User: The target is a polymerase nucleotidyl transferase domain-containing protein from Mesorhizobium, possibly just one domain of it.

Target sequence: MTAGEIAAYLLGCCGSLGRFESYMFGSTLNGIGEDIDILVVGSVGDALSQLKQELQSASECLPLHILYMQSTEVQHTEFVTREKCVPLTQLASSVAV

Starting antibody Fv, numbered sequentially along its heavy (H:) and light (L:) chains: VH: QVQLVQSGAEVKKPGSSVKVSCKASGGTLSNYSLSWVRQAPGQGLEWMGWIIPLYGLANYAQKFQGRVIITADESSNTAYMELNSLKSEDTAVYYCAKLEFIVVKKGGKKDPLNAFIWGQGTMVTVSS VL: DIVLTQTPLSLPVSLGDQASISCRSSQSVNPRIKPPPLHWYLQKPGQSPKLLIYKISNRFSGVPDRFSGSGSGTDFTLKISRVEAEDLGVYFCSQLHPPLILTFGAGTKLELK

Folding the sequences together gives this model.
Amino acid sequence: MTAGEIAAYLLGCCGSLGRFESYMFGSTLNGIGEDIDILVVGSVGDALSQLKQELQSASECLPLHILYMQSTEVQHTEFVTREKCVPLTQLASSVAV
Amino acid sequence: QVQLVQSGAEVKKPGSSVKVSCKASGGTLSNYSLSWVRQAPGQGLEWMGWIIPLYGLANYAQKFQGRVIITADESSNTAYMELNSLKSEDTAVYYCAKLEFIVVKKGGKKDPLNAFIWGQGTMVTVSS
Amino acid sequence: DIVLTQTPLSLPVSLGDQASISCRSSQSVNPRIKPPPLHWYLQKPGQSPKLLIYKISNRFSGVPDRFSGSGSGTDFTLKISRVEAEDLGVYFCSQLHPPLILTFGAGTKLELK
Repeated sequence: MTAGEIAAYLLGCCGSLGRFESYMFGSTLNGIGEDIDILVVGSVGDALSQLKQELQSASECLPLHILYMQSTEVQHTEFVTREKCVPLTQLASSVAV
Repeated sequence: QVQLVQSGAEVKKPGSSVKVSCKASGGTLSNYSLSWVRQAPGQGLEWMGWIIPLYGLANYAQKFQGRVIITADESSNTAYMELNSLKSEDTAVYYCAKLEFIVVKKGGKKDPLNAFIWGQGTMVTVSS
Repeated sequence: DIVLTQTPLSLPVSLGDQASISCRSSQSVNPRIKPPPLHWYLQKPGQSPKLLIYKISNRFSGVPDRFSGSGSGTDFTLKISRVEAEDLGVYFCSQLHPPLILTFGAGTKLELK
């Protein structure tokens, strides 16, 4: 299963992802990792609580590691750039025919 | 509460195509994935493919690859499944279904999400 | 590819009987993917399927407590403690496994003797 297939699965099963910026990072982008590292960027609230439950359910079959950050944390740490995060939507579009 | 309403029954000749519609009401189609599933008379359920309307992403079961096209129109809140090169074995009831597997029951006292919503089905009959 | 094997395919009963339906999931060839949670549906004649049990053992809203689900790994069971007339129909097990593949068992027809 490719990074793009994983991204498509998460976007399709976790409807609340559309309310957040979400990324994959780490070794699974290169097809060699055991864990699937996901970054979710957004504020605490009911939408995030719903998303956490959706991602927890996806974790029942996928080895997900989810990192939650607020936009200010991402900007301050420069995490997206430093960890070479790729948006889930970009990964998923590579699965199209 | 989301409801899925499908277009009416169709009778088709072998070699033709059919396009079944699935309109969502009480919610927005683009928030979730939508699957198409068919059931031949007296047979089981067979998954055909899915679409994620928000991202314009579709994927098809290998059996239907090259014959099925799944699309969505956000302005009309309607999804479509088109099956080409019809054969008699394509005679079936075709369902759209909103299937999300994230069902939550915890101390927050939430019921499962409305992730298991099926349309009423569309009978497509292929006969000479 | 995941295959769900239901047994039996036909289950004749008398009203008030206990009924038991089995579903077995084949293992994925990809060791990184665990078996997803299994669900159970009831389809009555002329109707779309209706969710009964989600995530192995949780009854959907409005489902009577005479229905119970159990199982682990690849083996799952739906039990009906006392069959009523409204329980007749075809029962399907189902899984959604990555990447967004919806798999169904062949169905078990619960019918009167």

Model: All structures and binding outcomes here are predictions, with no measured affinities behind them.

User: The first round pairs H:Ser33Arg in CDR-H1 with H:Leu57Pro in CDR-H2. The serine rests on target Gly12, and the leucine on target Ala92. What happens?

Model: The variant ranks far lower and has no reliable pose, so the starting design remains the reference. Arginine may fit poorly against the helix, or proline may distort the loop.

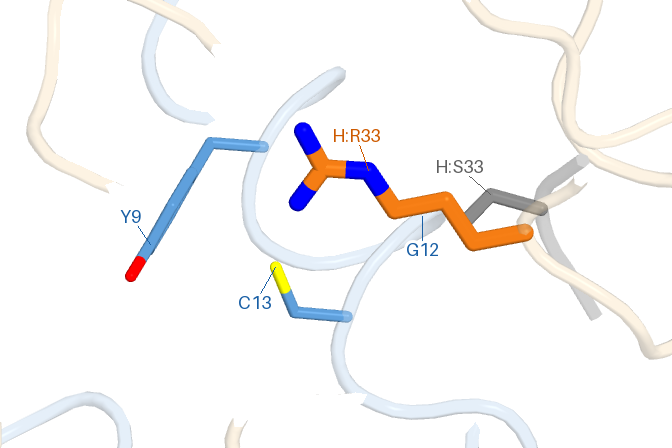
H:Ser33Arg is overlaid on the earlier pose near Tyr9, Gly12 and Cys13, with the old side chain gray, the new one orange and target residues blue. The close-ups each come from a single predicted structure, whose polar contacts are dashed; the text counts only contacts that most of the models share.

User: What about H:Thr28Ser with H:Phe116Pro? Neither original residue keeps in contact with the target.

Model: The pair is predicted to be harmless but no better, and is not kept. Both replacements also stay off the target, which probably explains the tolerance, although L:Pro37 loses touch with Glu60.

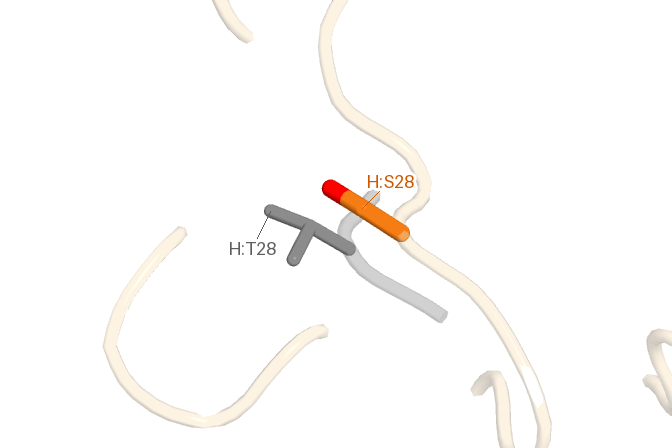
H:Thr28Ser is shown with no target residue near enough to draw.

User: Next come H:Leu57Val and L:Lys55Gln. The leucine touches Ala92, while the CDR-L2 lysine hydrogen-bonds to Ser57 and forms a salt bridge with Glu60.

Model: This design is predicted to bind much more weakly, and its placement is uncertain. Valine has less reach and glutamine has no charge, so either could be responsible.

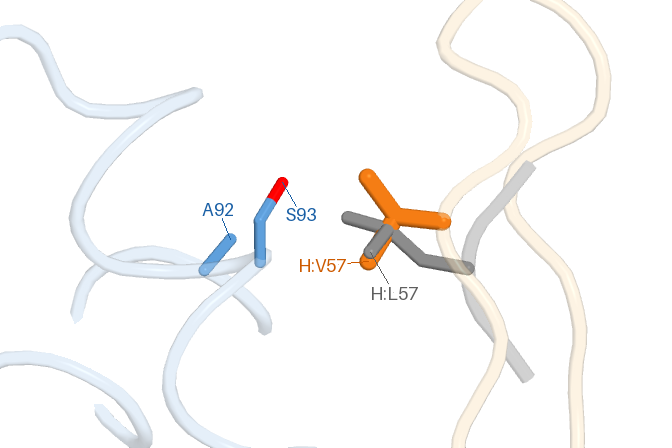
H:Leu57Val appears beside target Ala92 and Ser93.

User: Suppose L:Lys55Asn changes that same lysine, while H:Trp50Leu replaces the CDR-H2 ring lying on Ala8?

Model: The predicted effect is strongly negative, again without a dependable pose. Losing the charge is a recurring suspect, but leucine also offers less surface than tryptophan. The reference stands.

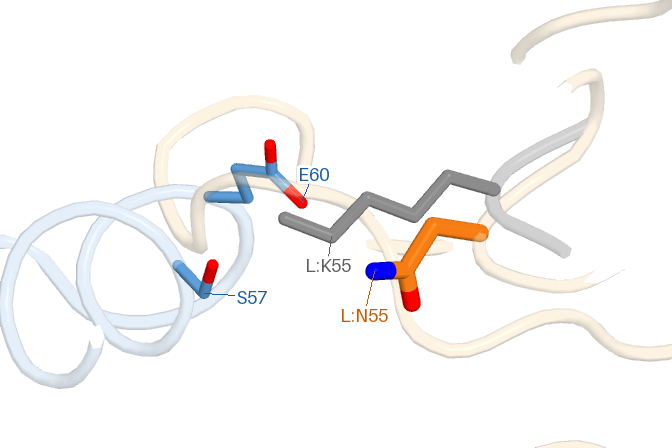
L:Lys55Asn is superimposed on the earlier pose by target Ser57 and Glu60.

User: How does H:Phe101Asn do alone? This CDR-H3 phenylalanine only grazes Cys13 and Ser57.

Model: It ranks higher and becomes the reference. The asparagine makes no lasting contact, so contacts do not explain the gain. Perhaps a small polar residue suits this spot better than a poorly buried ring.

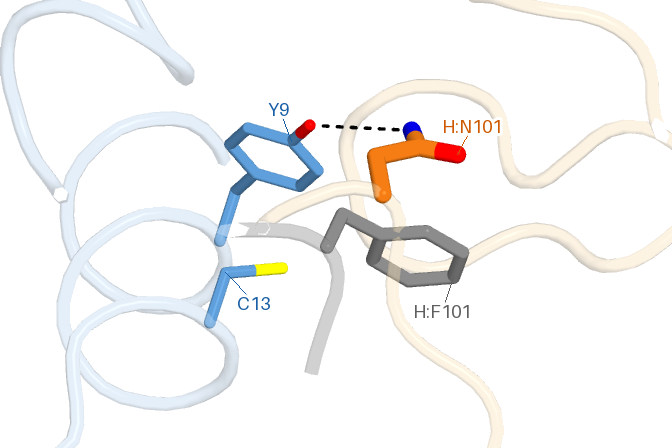
H:Phe101Asn is shown near target Tyr9 and Cys13.

User: Now take L:Ile33Phe in CDR-L1 and L:Pro98Met in CDR-L3. The isoleucine currently touches Leu62, and the proline meets Met1, Tyr9, Cys61 and Leu62.

Model: Together they are predicted to bind more tightly, and both carry forward. Phenylalanine spans Met1, Leu62 and Pro63, while methionine keeps the proline's partners except Cys61. Fuller coverage of this hydrophobic patch may help, though neither swap can take the credit alone.

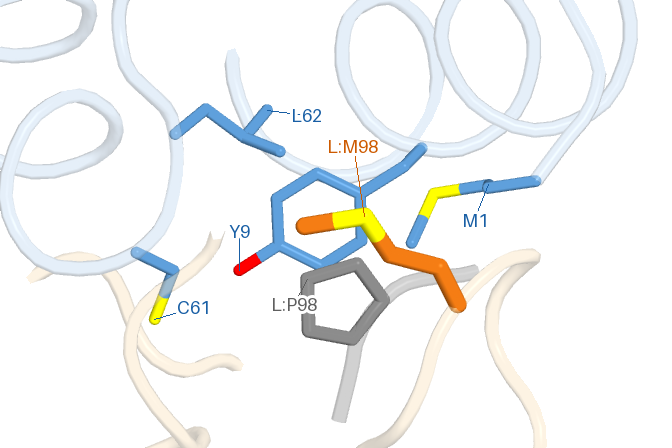
L:Pro98Met sits among target Met1, Tyr9, Cys61 and Leu62.

User: What does H:Ser33Tyr do? The serine lies against Gly12, and their backbones share a hydrogen bond.

Model: It ranks about level, leaving the reference unchanged. Tyrosine preserves both interactions, and L:Arg32 gains a hydrogen bond to Thr28. A backbone bond needs no particular side chain, and bulk alone seems unlikely to explain the first round.

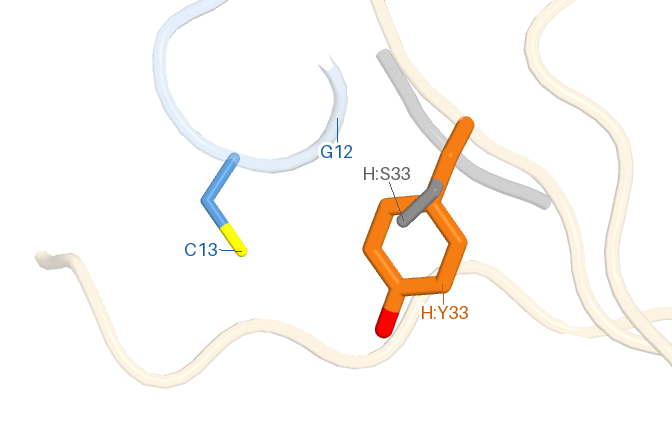
H:Ser33Tyr is drawn with target Gly12 and Cys13.

User: And H:Leu57Ala by itself? In the reference, the leucine covers Ala92, Ser93 and Ala96.

Model: That is predicted to be very harmful. Alanine loses steady contact with the helix, and new contacts by H:Tyr32 and L:Arg32 do not compensate. Leucine's nonpolar reach appears important, which also fits the proline and valine results, so it stays.

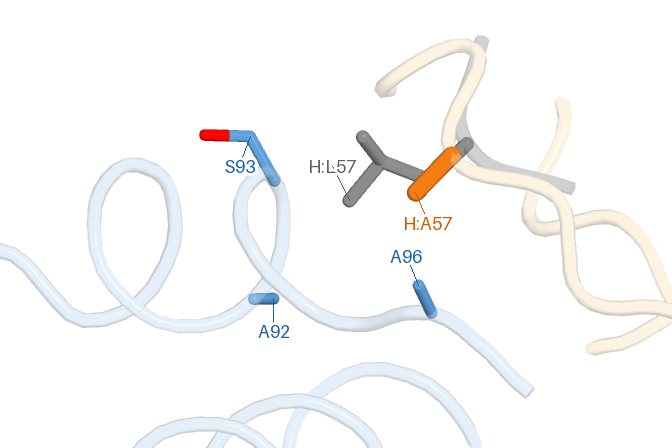
H:Leu57Ala faces target Ala92, Ser93 and Ala96.

User: This round combines H:Asn31Gly and H:Ile52Leu. The CDR-H1 asparagine touches Gly15 and hydrogen-bonds to its backbone, and the CDR-H2 isoleucine contacts Leu11 and Gly12.

Model: The predicted effect is positive, making this the new reference. Glycine just brushes Leu11 and Gly15, and leucine retains only Leu11. However, H:Tyr32 gains Cys14 and Glu54, and H:Asn101 also reaches Glu54. The pair may let neighboring loops settle more closely.

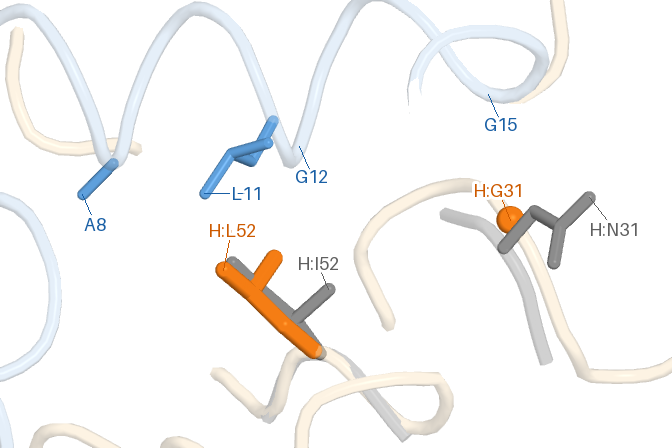
H:Ile52Leu and H:Asn31Gly appear with target Ala8, Leu11, Gly12 and Gly15.

User: What about H:Tyr32Asn with the reversal L:Met98Pro? The tyrosine lies along Cys13, Cys14 and Gly15 and hydrogen-bonds to Glu54. The methionine touches Met1, Tyr9 and Leu62.

Model: The ranking is essentially unchanged, so neither is adopted. H:Asn32 bonds to the backbone of Gly12 and Cys13, and H:Asn101 to that of Cys13 and Gly15, while proline keeps Met1 and Tyr9. The new hydrogen bonds plausibly offset the lost packing.

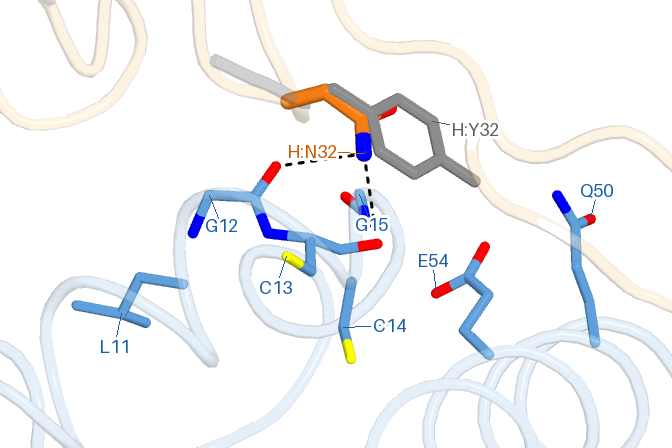
H:Tyr32Asn is shown by target Gly12, Cys13, Cys14, Gly15 and Glu54.

User: L:Arg32 in CDR-L1 hydrogen-bonds to Thr28 and the backbone of Gly33 and Glu34. How does L:Arg32Tyr compare?

Model: It is predicted to be harmless, with no gain, and the reference holds. Tyrosine simply leans on Gly33. The arginine's bonds may be worth little because water competes for such partners.

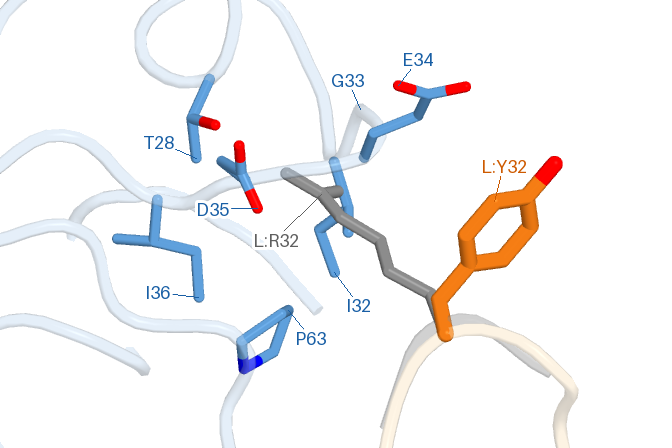
L:Arg32Tyr lies near target Thr28, Gly33 and Glu34.

User: Next are H:Asn101Ser and L:Phe33Leu. The asparagine touches Glu54, and the phenylalanine now reaches Met1, Ile36, Leu62 and Pro63.

Model: This variant ranks lower and is dropped. Serine hardly touches Cys13, and leucine holds only Met1. H:Pro112 also leaves Gln53, and L:Arg32 loses its Glu34 bond. Thinner packing at either site could be the cause.

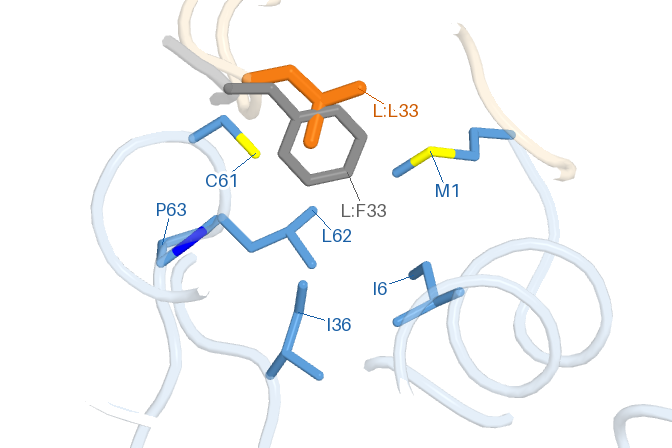
L:Phe33Leu is drawn with target Met1, Ile36, Leu62 and Pro63.

User: What happens with H:Tyr55Asn? This CDR-H2 tyrosine rests on Leu11 and Thr89 and hydrogen-bonds to the Gly18 backbone.

Model: Binding is predicted to be weaker, so tyrosine stays. Asparagine makes no stable contact, and although H:Leu54 picks up Gly18, contacts with Glu54 and Tyr9 are lost elsewhere. A short amide probably cannot match the ring's surface or the hydroxyl's reach.

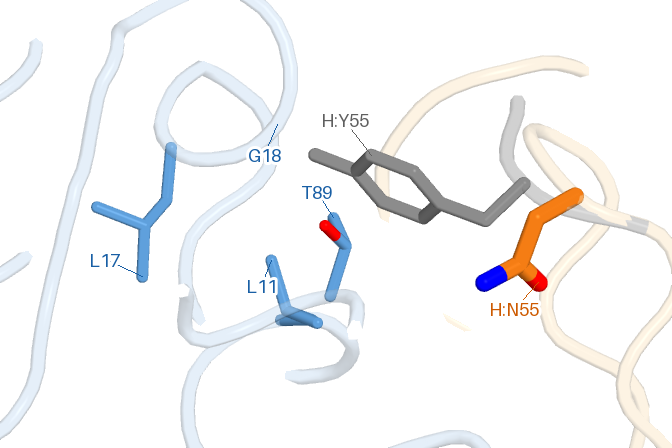
H:Tyr55Asn appears near target Leu11, Leu17, Gly18 and Thr89.

User: And H:Tyr55Phe at that same site, together with L:Lys55Thr, where the lysine pairs with Glu60?

Model: The combination is predicted to be harmful and is set aside. Phenylalanine keeps Leu11 and Thr89 but has no hydroxyl for Gly18, and threonine loses contact with the target. Either missing polar interaction might account for the drop.

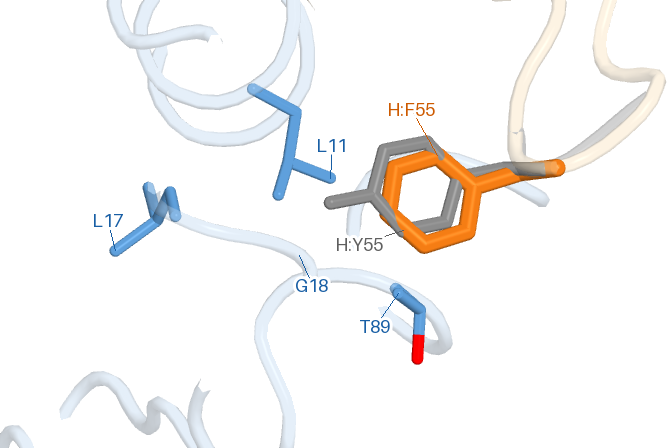
H:Tyr55Phe is shown alongside target Leu11, Leu17, Gly18 and Thr89.

User: Consider H:Asn101Arg with L:Arg32Ile. The asparagine sits against Glu54, and the light-chain arginine bonds to Thr28, Gly33 and Glu34.

Model: They rank about even with the reference, which stays. H:Arg101 keeps Glu54 and hydrogen-bonds to Gln53 and Ser57, while isoleucine moves onto Pro63. Other contacts shift too, including H:Tyr32 leaving Glu54, so gains and losses may cancel.

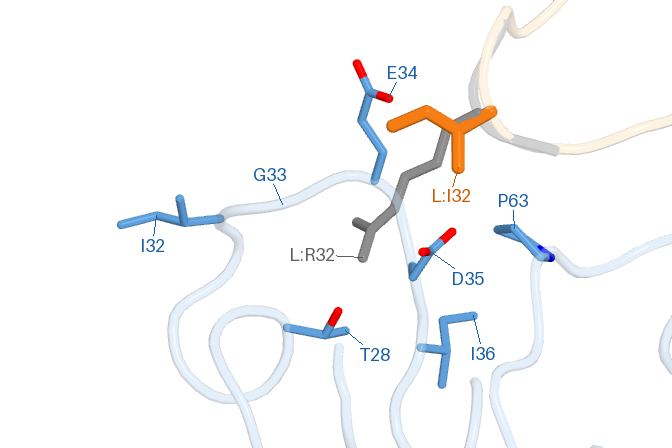
L:Arg32Ile is drawn near target Thr28, Gly33, Glu34 and Pro63.

User: What if L:Arg32Asn changes that same arginine, and L:Phe33Ile replaces the ring on Met1, Ile36, Leu62 and Pro63?

Model: The predicted effect is neutral, and neither is kept. Asparagine bonds to the Gly33 backbone, isoleucine touches only Leu62, and H:Pro112 gains Gln56. The ring is apparently dispensable in this combination, which the contacts do not readily explain.

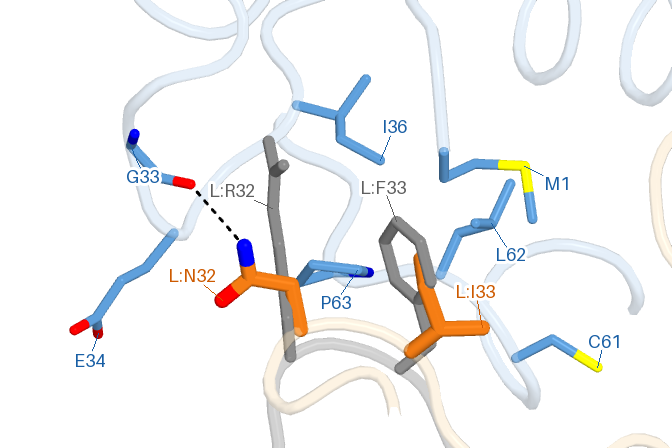
L:Arg32Asn and L:Phe33Ile appear with target Met1, Gly33, Glu34, Leu62 and Pro63.

User: How about L:Phe33Met, again replacing that ring, with L:Leu96Tyr? The CDR-L3 leucine contacts Tyr9.

Model: The pair ranks lower. Methionine touches Tyr9 and Leu62 but gives up Met1, Ile36 and Pro63, and the new tyrosine still meets Tyr9. Since isoleucine was tolerated with less coverage, crowding around Tyr9 is as plausible a cause as lost packing.

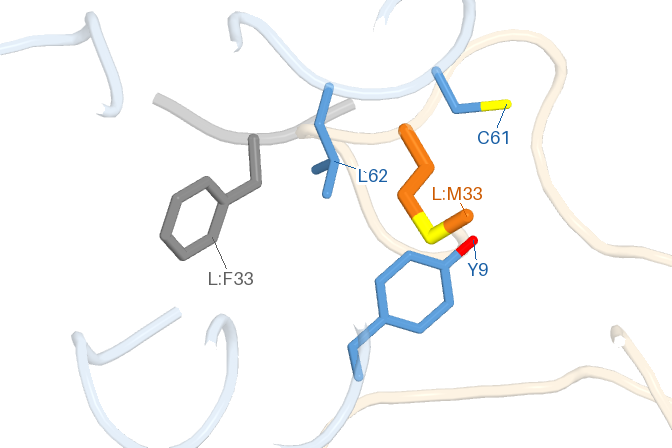
L:Phe33Met is shown by target Tyr9, Cys61 and Leu62, with the old binder overlaid on the new pose.

User: Which design is best overall?

Model: It is the reference carrying H:Asn31Gly, H:Ile52Leu, H:Phe101Asn, L:Ile33Phe and L:Pro98Met. It ranks far higher than the start, with a confidently predicted interface.

Final sequence: VH: QVQLVQSGAEVKKPGSSVKVSCKASGGTLSGYSLSWVRQAPGQGLEWMGWILPLYGLANYAQKFQGRVIITADESSNTAYMELNSLKSEDTAVYYCAKLENIVVKKGGKKDPLNAFIWGQGTMVTVSS VL: DIVLTQTPLSLPVSLGDQASISCRSSQSVNPRFKPPPLHWYLQKPGQSPKLLIYKISNRFSGVPDRFSGSGSGTDFTLKISRVEAEDLGVYFCSQLHMPLILTFGAGTKLELK

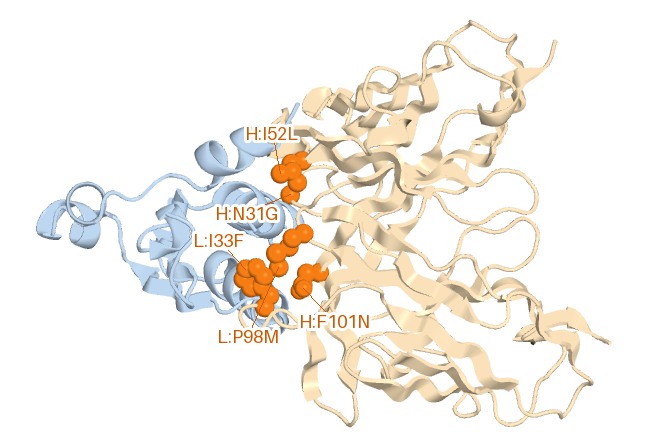
The whole final complex shows the target in pale blue and the binder in pale orange, with side chains that differ from the start as orange spheres.

User: So what does this target want from a binder?

Model: The predictions most clearly favor leucine at H:57, reaching Ala92, Ser93 and Ala96, and tyrosine at H:55, covering Leu11 and Thr89 while bonding to Gly18. Shorter replacements rank lower at both. They also favor keeping the positive charge of L:Lys55 opposite Glu60 and the ring of H:Trp50 on Ala8, though these only change in pairs.

The target's Met1, Tyr9 and Leu62 patch appears to suit nonpolar side chains at L:33, L:96, L:98 and L:100. H:Gly31 with H:Leu52 is favored as a pair, and H:101 does better with asparagine than phenylalanine. Backbone bonds from H:33 to Gly12 and L:34 to Cys61 add support in the model, while L:32 accepts varied side chains.

The predictions argue against shortening H:57 or H:55 and against neutralizing L:55, and extra hydrogen bonds do not guarantee a higher rank.